Replacements in a minibinder against FliW

A lone tryptophan, the only one in the target, sits in a short helix at the binding site on flagellar assembly factor FliW from Paenibacillus. The sequence used may cover just one domain. Every verdict on binding comes from a prediction of the interface, with structures and outcomes alike computed rather than measured.

Target: MISRQFSFKGSILGFEDFDAFDLKEIEGTSFYQLEALDNSEIKFVVINPFDWKNDYSFILDNSCKEGLKLNDPNDALVMNIVTIKDPFTSSTVNYAAPLVMNVDNGLAMQFVIQDNKTYSSKTPLFDAVKEGGE

Starting binder, 84 residues: QPFVFNARNYEYMIPLTVDDPDLPRDIDAARDYIEEMVRRGELGSDYEVERVTMVGPNRVRVFARRRRGGRGERARDIERRLRQ

Predicted structure:
């Protein structure tokens, strides 16, 4: 079986009661679902931010690196939570607080970027330019 | 000392852990096994395997590149798939 289970230890803001999550690809999309193992009603849609915002950049500080037991940045999987809205084109992504998952040991956290003036927690996922030229 | 994550310094890799009792214990055979899983679409047909390393008995870490996604996707195509 492919193991995609991660322990967040209550670090997801607003969902501190939930620890273990399962990450799986939403077939046919670049979206992923992160679902709490002990409550299937708790689900997040997440994306790889480097596929959506090519200038996205952040520094993971030493205390968080040590808490994740992360020895190599390539052991990290970085995902950002998407808030699905109606209309769907108004959906937003939280670039201010990426999820950092150590794929070697399954430890994870939601990391709040120290300089919160650079990125918004409610950044539009899709460009404001109208497709089709209206 | 701190780790910097961005598209230039961070490989565009999705590291996955595969734990499979049928996985060969030889690393070269394990790599062939994983590549066959990819060809069958068992890891997602959009992945290209870059590296496979043994991390335990019957367990490997797979680093794979996603060929397509993100900014190239149209919102209405994604929405349709999410409704399914």
């Amino acid at each position: 079986m492919i193991s995609r289970q991660f322990s967040f230890k209550g670090s997801i803001l607003g969902f501190e009661d939930f620890d273990a999550f399962d990450l799986k690809e939403i077939e046919g999309t670049s979206f992923y679902q992160l679902e709490a193992l002990d409550n299937s009603e708790i689900k997040f849609v997440v994306i790889n931010p480097f596929d959506w915002k090519n200038d996205y950049s952040f520094i993971l500080d030493n205390s968080c690196k040590e808490g994740l037991k992360l020895n190599d940045p390539n052991d990290a999987l970085v995902m950002n939570i998407v808030t699905i809205k109606d209309p769907f084109t108004s959906s937003t992504v939280n670039y201010a607080a990426p999820l950092v998952m150590n794929v070697d040991n399954g430890l994870a956290m939601q990391f709040v970027i120290q300089d919160n003036k650079t990125y918004s927690s409610k950044t539009p996922l899709f460009d404001a330019v109208k497709e089709g030229g209206e | 000392q701190p780790f910097v994550f961005n598209a230039r310094n961070y490989e565009y890799m999705i590291p996955l852990t595969v734990d499979d009792p049928d996985l060969p214990r030889d690393i070269d055979a394990a790599r062939d096994y994983i590549e066959e899983m990819v060809r069958r679409g068992e890891l997602g047909s959009d992945y290209e395997v870059e590296r496979v390393t043994m991390v335990g008995p019957n367990r490997v870490r797979v680093f794979a590149r996603r060929r397509r996604g993100g900014r190239g996707e149209r919102a209405r195509d994604i929405e349709r798939r999410l409704r399914q």

Each mutant carries one replacement in the binder and is compared with the running best, initially the starting design. Only improvements are carried forward.

1. Compared with the running best, does D77R improve predicted binding? No, predicted binding declines. D77, in the binder's second helix, has no lasting target contact, and the mutant cannot be placed with confidence. Charge reversal might disturb this arginine-rich helix, but the contacts offer no explanation.

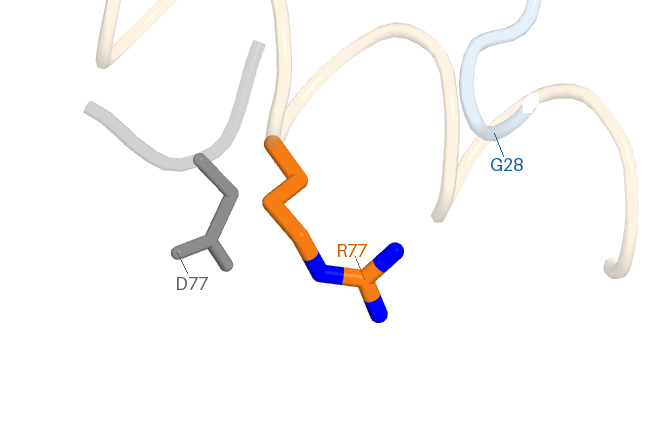
D77R overlaid on the earlier pose near target G28, with the old side chain gray, the new one orange and target residues blue. Each close-up shows one of several predicted models, with close polar atoms joined by dashes; a bond that most other predictions lack is treated as absent in the text.

2. Does I78F damage modelled binding? It does; modelled binding suffers. I78, in the same helix, nestles among the target's F31, F88, F126 and its tryptophan, W52. With phenylalanine, no reliable pose emerges. This aromatic pocket probably selects for size and shape as well as hydrophobicity.

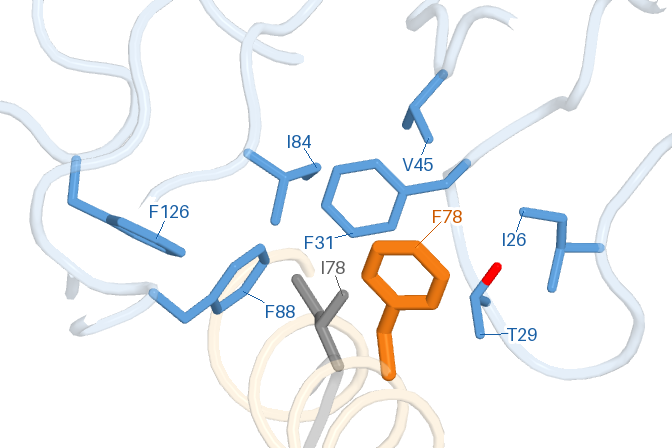
I78F with target I26, F31, F88 and F126.

3. Is the R74L mutant expected to hold onto the target as well as before? No, it is expected to hold on less well. R74 lies in the loop before the second helix and has no persistent partner on the target. Leucine removes its charge and leaves the pose uncertain, for reasons the contacts do not reveal.

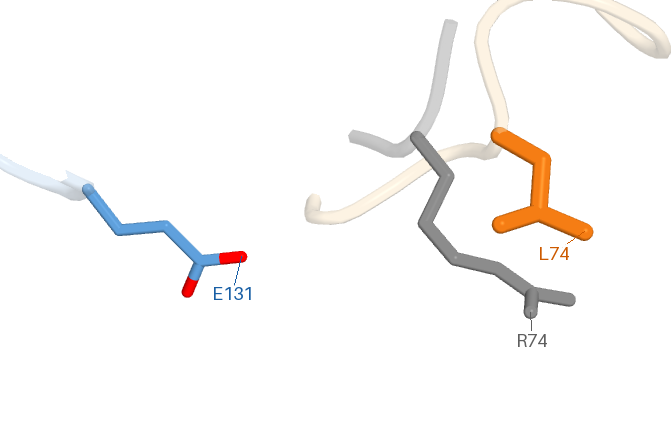
R74L with target E131.

4. Does F3I improve predicted binding? No, predicted binding is on a par. F3, in the binder's first strand, lies against target K65, L70, N71, D72 and P73. Isoleucine loses N71 and D72 but retains the others, along with the backbone hydrogen bond to target L60. A smaller hydrophobic side chain apparently suffices, though F3 stays.

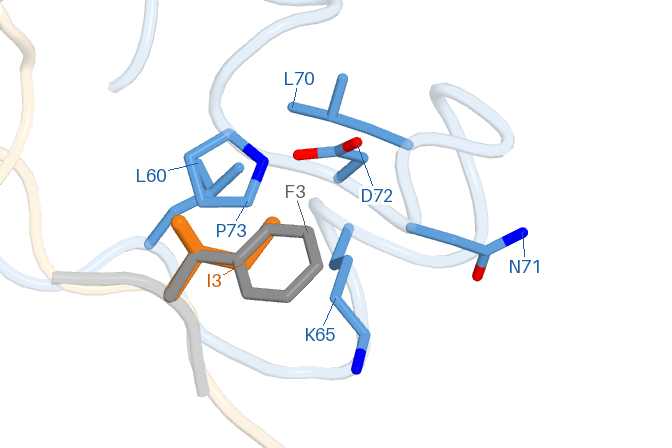
F3I with target L60, K65, L70 and P73.

5. Does I78A harm computed binding? It does; computed binding suffers. Alanine leaves only a methyl group where the helical isoleucine meets target F31, W52, F88 and F126, and no dependable pose results. With both a larger and a smaller residue faring worse, the pocket seems suited to a medium-sized one.

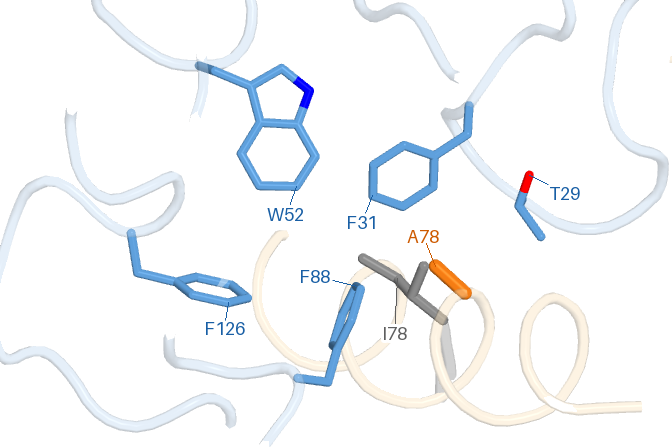
I78A with target F31, W52, F88 and F126.

6. Is V38A predicted to hold on as well as the running best? Yes, and the prediction is even better. Neither residue at this position in the first helix steadily touches the target. Elsewhere, binder R66 trades packing against target S30 for E25 and Y32, and binder R68 reaches target G28. The benefit is presumably indirect, and V38A joins the running best.

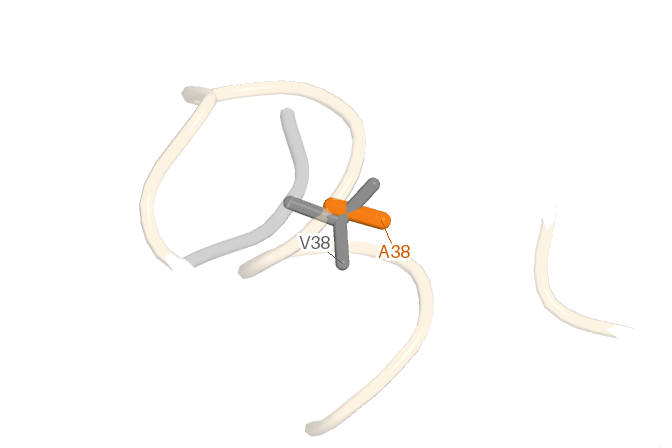
V38A, with no target residue close enough to draw.

7. Does A75F improve modelled binding? No, modelled binding declines. A75, in the second helix, rests against target F88 and F126. Phenylalanine keeps F126 but exchanges F88 for T89. Binder R68 also loses target G28 and T29, and binder R71 loses its backbone hydrogen bond to target D51. The bulky ring may shift the helix and the loop before it.

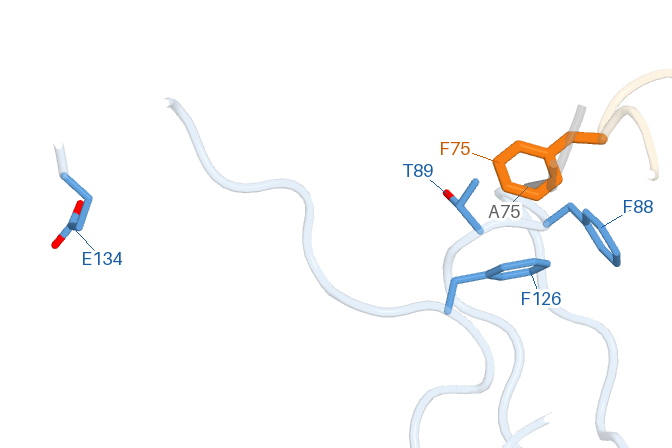
A75F with target F88, T89 and F126.

8. Does L43E damage predicted binding? It does; predicted binding suffers badly. L43, in a binder loop, leans on target I2 and hydrogen-bonds through its backbone to target R4. The glutamate mutant has no trustworthy pose. Losing leucine's nonpolar bulk beside I2 is a plausible cause.

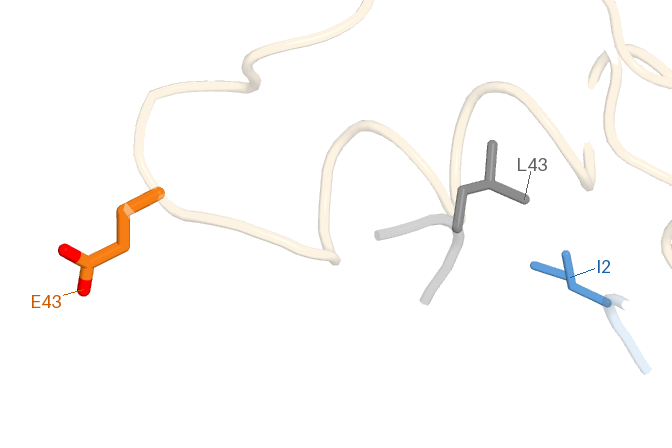
L43E overlaid on the earlier pose, with target I2.

9. Is L43A expected to hold on as well as before? No, its expected hold is far weaker. Alanine shortens the loop side chain that meets target I2, and the pose is again unresolved. Since alanine is uncharged, the shared problem is probably the missing leucine, which may support both this contact and the binder's own fold.

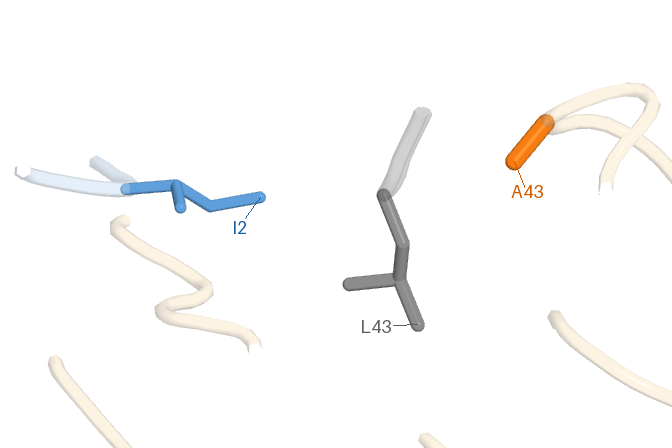
L43A overlaid on the earlier pose, with target I2.

10. Does M13S improve computed binding? Yes, computed binding improves. In the binder's second strand, a long nonpolar side chain gives way to a small polar one. Neither has a stable target contact, so the contacts leave the gain unexplained. The running best becomes V38A/M13S.

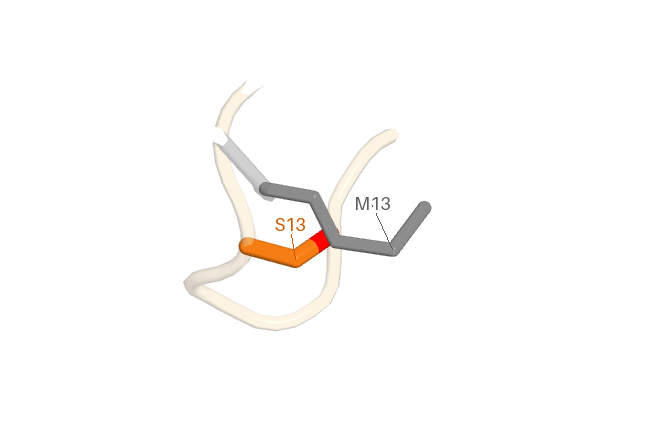
M13S, with no target residue close enough to draw.

11. Does R61T hurt modelled binding? It does; modelled binding falls sharply. R61, in the fourth strand, forms salt bridges with target D75 and D104 and touches V103. With threonine, the binder finds no convincing placement. This acidic patch likely needs the reach and positive charge that arginine supplies.

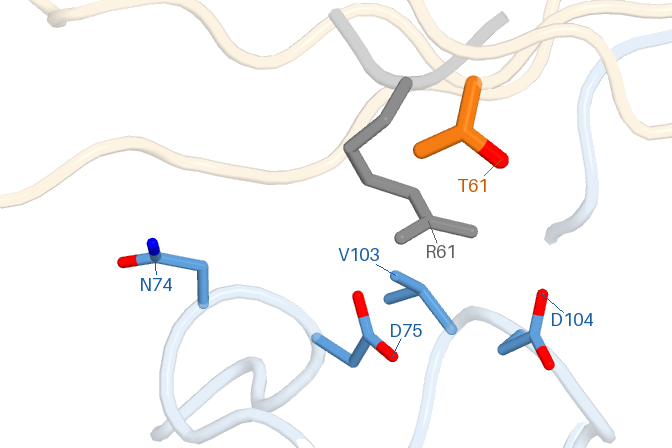
R61T overlaid on the earlier pose, with target D75, V103 and D104.

12. Is Y10Q predicted to hold on as well as before? No, it is predicted to hold on less well. Y10, in a loop, hydrogen-bonds to the backbone of target P73 and A76. Glutamine contacts target F50 instead. Binder S45 gains hydrogen bonds, but binder T17 loses its backbone pairing with target S3. Tyrosine's rigid ring probably places a donor where glutamine does not.

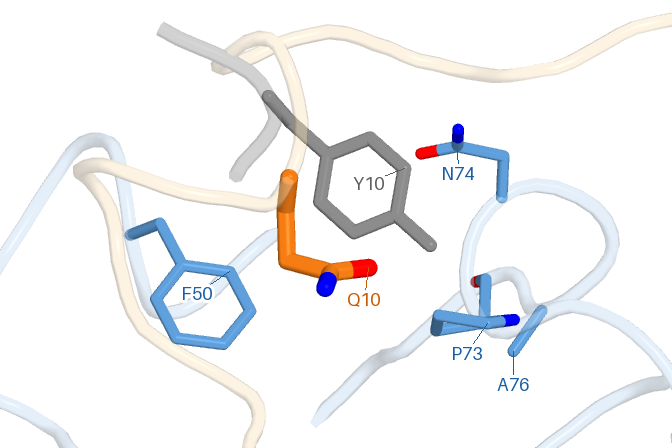
Y10Q with target F50, P73 and A76.

13. Does F5Y improve predicted binding? No, predicted binding is about level. F5, in the first strand, sits among target F58, L60, P73, A76 and V78. Tyrosine keeps all but V78, preserves the backbone pairing with F58 and adds hydrogen bonds to S57 and the P73 backbone. Gains and losses appear to cancel, and F5 stays.

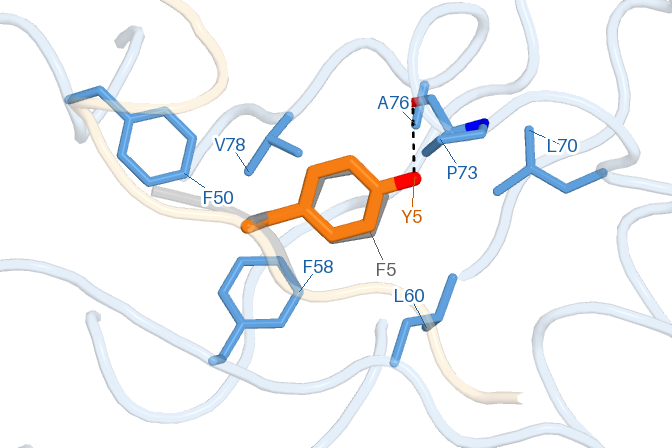
F5Y with target F58, L60, P73, A76 and V78.

14. Does F5D damage computed binding? It does; computed binding suffers greatly. Aspartate removes the strand's ring from the hydrophobic hollow around target F58, L60 and V78, and no credible pose remains. Given that tyrosine is tolerated, the site seems to accept a hydroxyl on a ring but not a short, charged side chain.

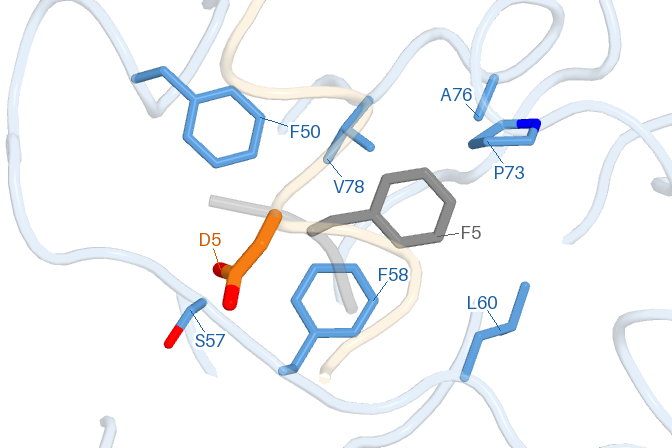
F5D with target F58, L60, P73, A76 and V78.

15. Is I14A expected to hold on as well as before? No, it is expected to hold on far less well. I14, in the second strand, presses against target Y32, N48 and L77, whereas alanine only grazes R4, N48 and L77. Binder P15 also loses L77, and binder T17 its backbone pairing with target S3. Isoleucine's bulk may help seat the whole strand.

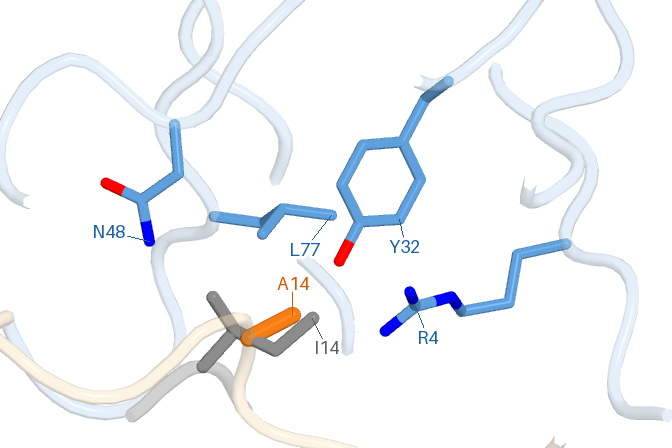
I14A with target R4, Y32, N48 and L77.

16. Does R68K improve modelled binding? No, modelled binding is on a par. R68, in a loop, lies along target G28 and T29. Lysine keeps the charge but makes no regular contact, while binder R66 gains a hydrogen bond to the backbone of target I26. The arginine's contacts seem dispensable, but R68 remains.

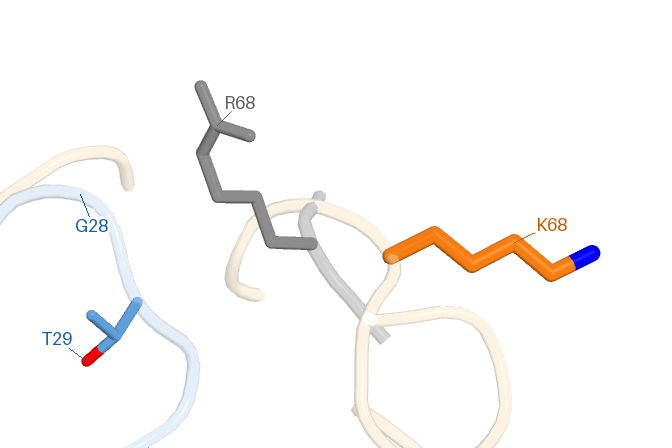
R68K with target G28 and T29.

17. Does E79H harm predicted binding? It does; predicted binding suffers. E79, in the second helix, rests on target F88, whereas histidine meets target I84. Hydrogen bonds from binder R71 to target D51 and from binder E73 to target S30 disappear. As with A75F, a ring here may unsettle the helix and its preceding loop.

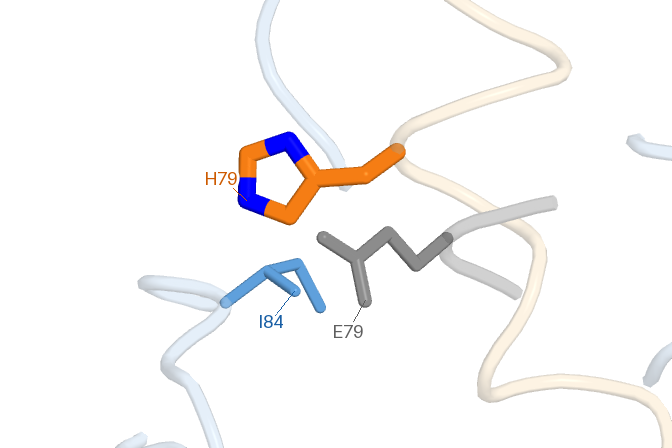
E79H with target I84, the old binder overlaid on the new pose.

18. Is F63N computed to hold on as well as before? Yes, and its computed hold is even better. F63, in the fourth strand, lies against target N74, and asparagine instead hydrogen-bonds to that residue's backbone. Binder Y10, Y12 and S45 gain backbone hydrogen bonds to target N48, D51 and E25 respectively, while binder F5, Y12 and I14 lose some packing. A small amide plausibly suits this polar spot, and F63N is kept.

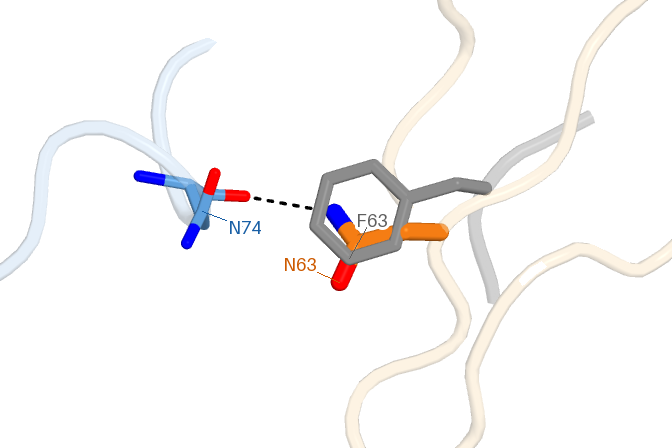
F63N with target N74.

The overall best is M13S/V38A/F63N, which has a confidently modelled interface and is predicted to bind far better than the starting design.

Final binder: QPFVFNARNYEYSIPLTVDDPDLPRDIDAARDYIEEMARRGELGSDYEVERVTMVGPNRVRVNARRRRGGRGERARDIERRLRQ

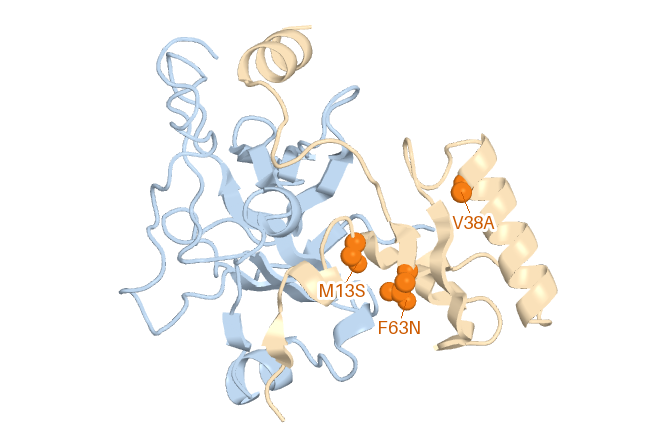
The final complex, with the target pale blue, the binder pale orange and the side chains that differ from the start as orange spheres.

What does this target want from a binder? The predictions favor a first strand paired with target F58 and L60, carrying a hydrophobic residue at binder position 3 and an aromatic ring at 5. At the target's aromatic pocket of F31, W52, F88 and F126, they favor isoleucine at binder position 78, with a small alanine at 75 and glutamate at 79. Binder R61 supplies a long, positive side chain for the acidic patch around target D75, binder Y10 donates a hydrogen bond to the target backbone at P73, and binder N63 offers a polar group to target N74.

The predictions also favor keeping binder I14 and L43, although neither retains its packing against the target in the final model, and small residues at 13 and 38, which apparently act indirectly. They disfavor aspartate at 5, shrinking 14, 43 or 78, rings at 75, 78 or 79, and removing the charge at 61. Even binder R74 and D77, which lack lasting target contacts, fare better in the models than the replacements tried.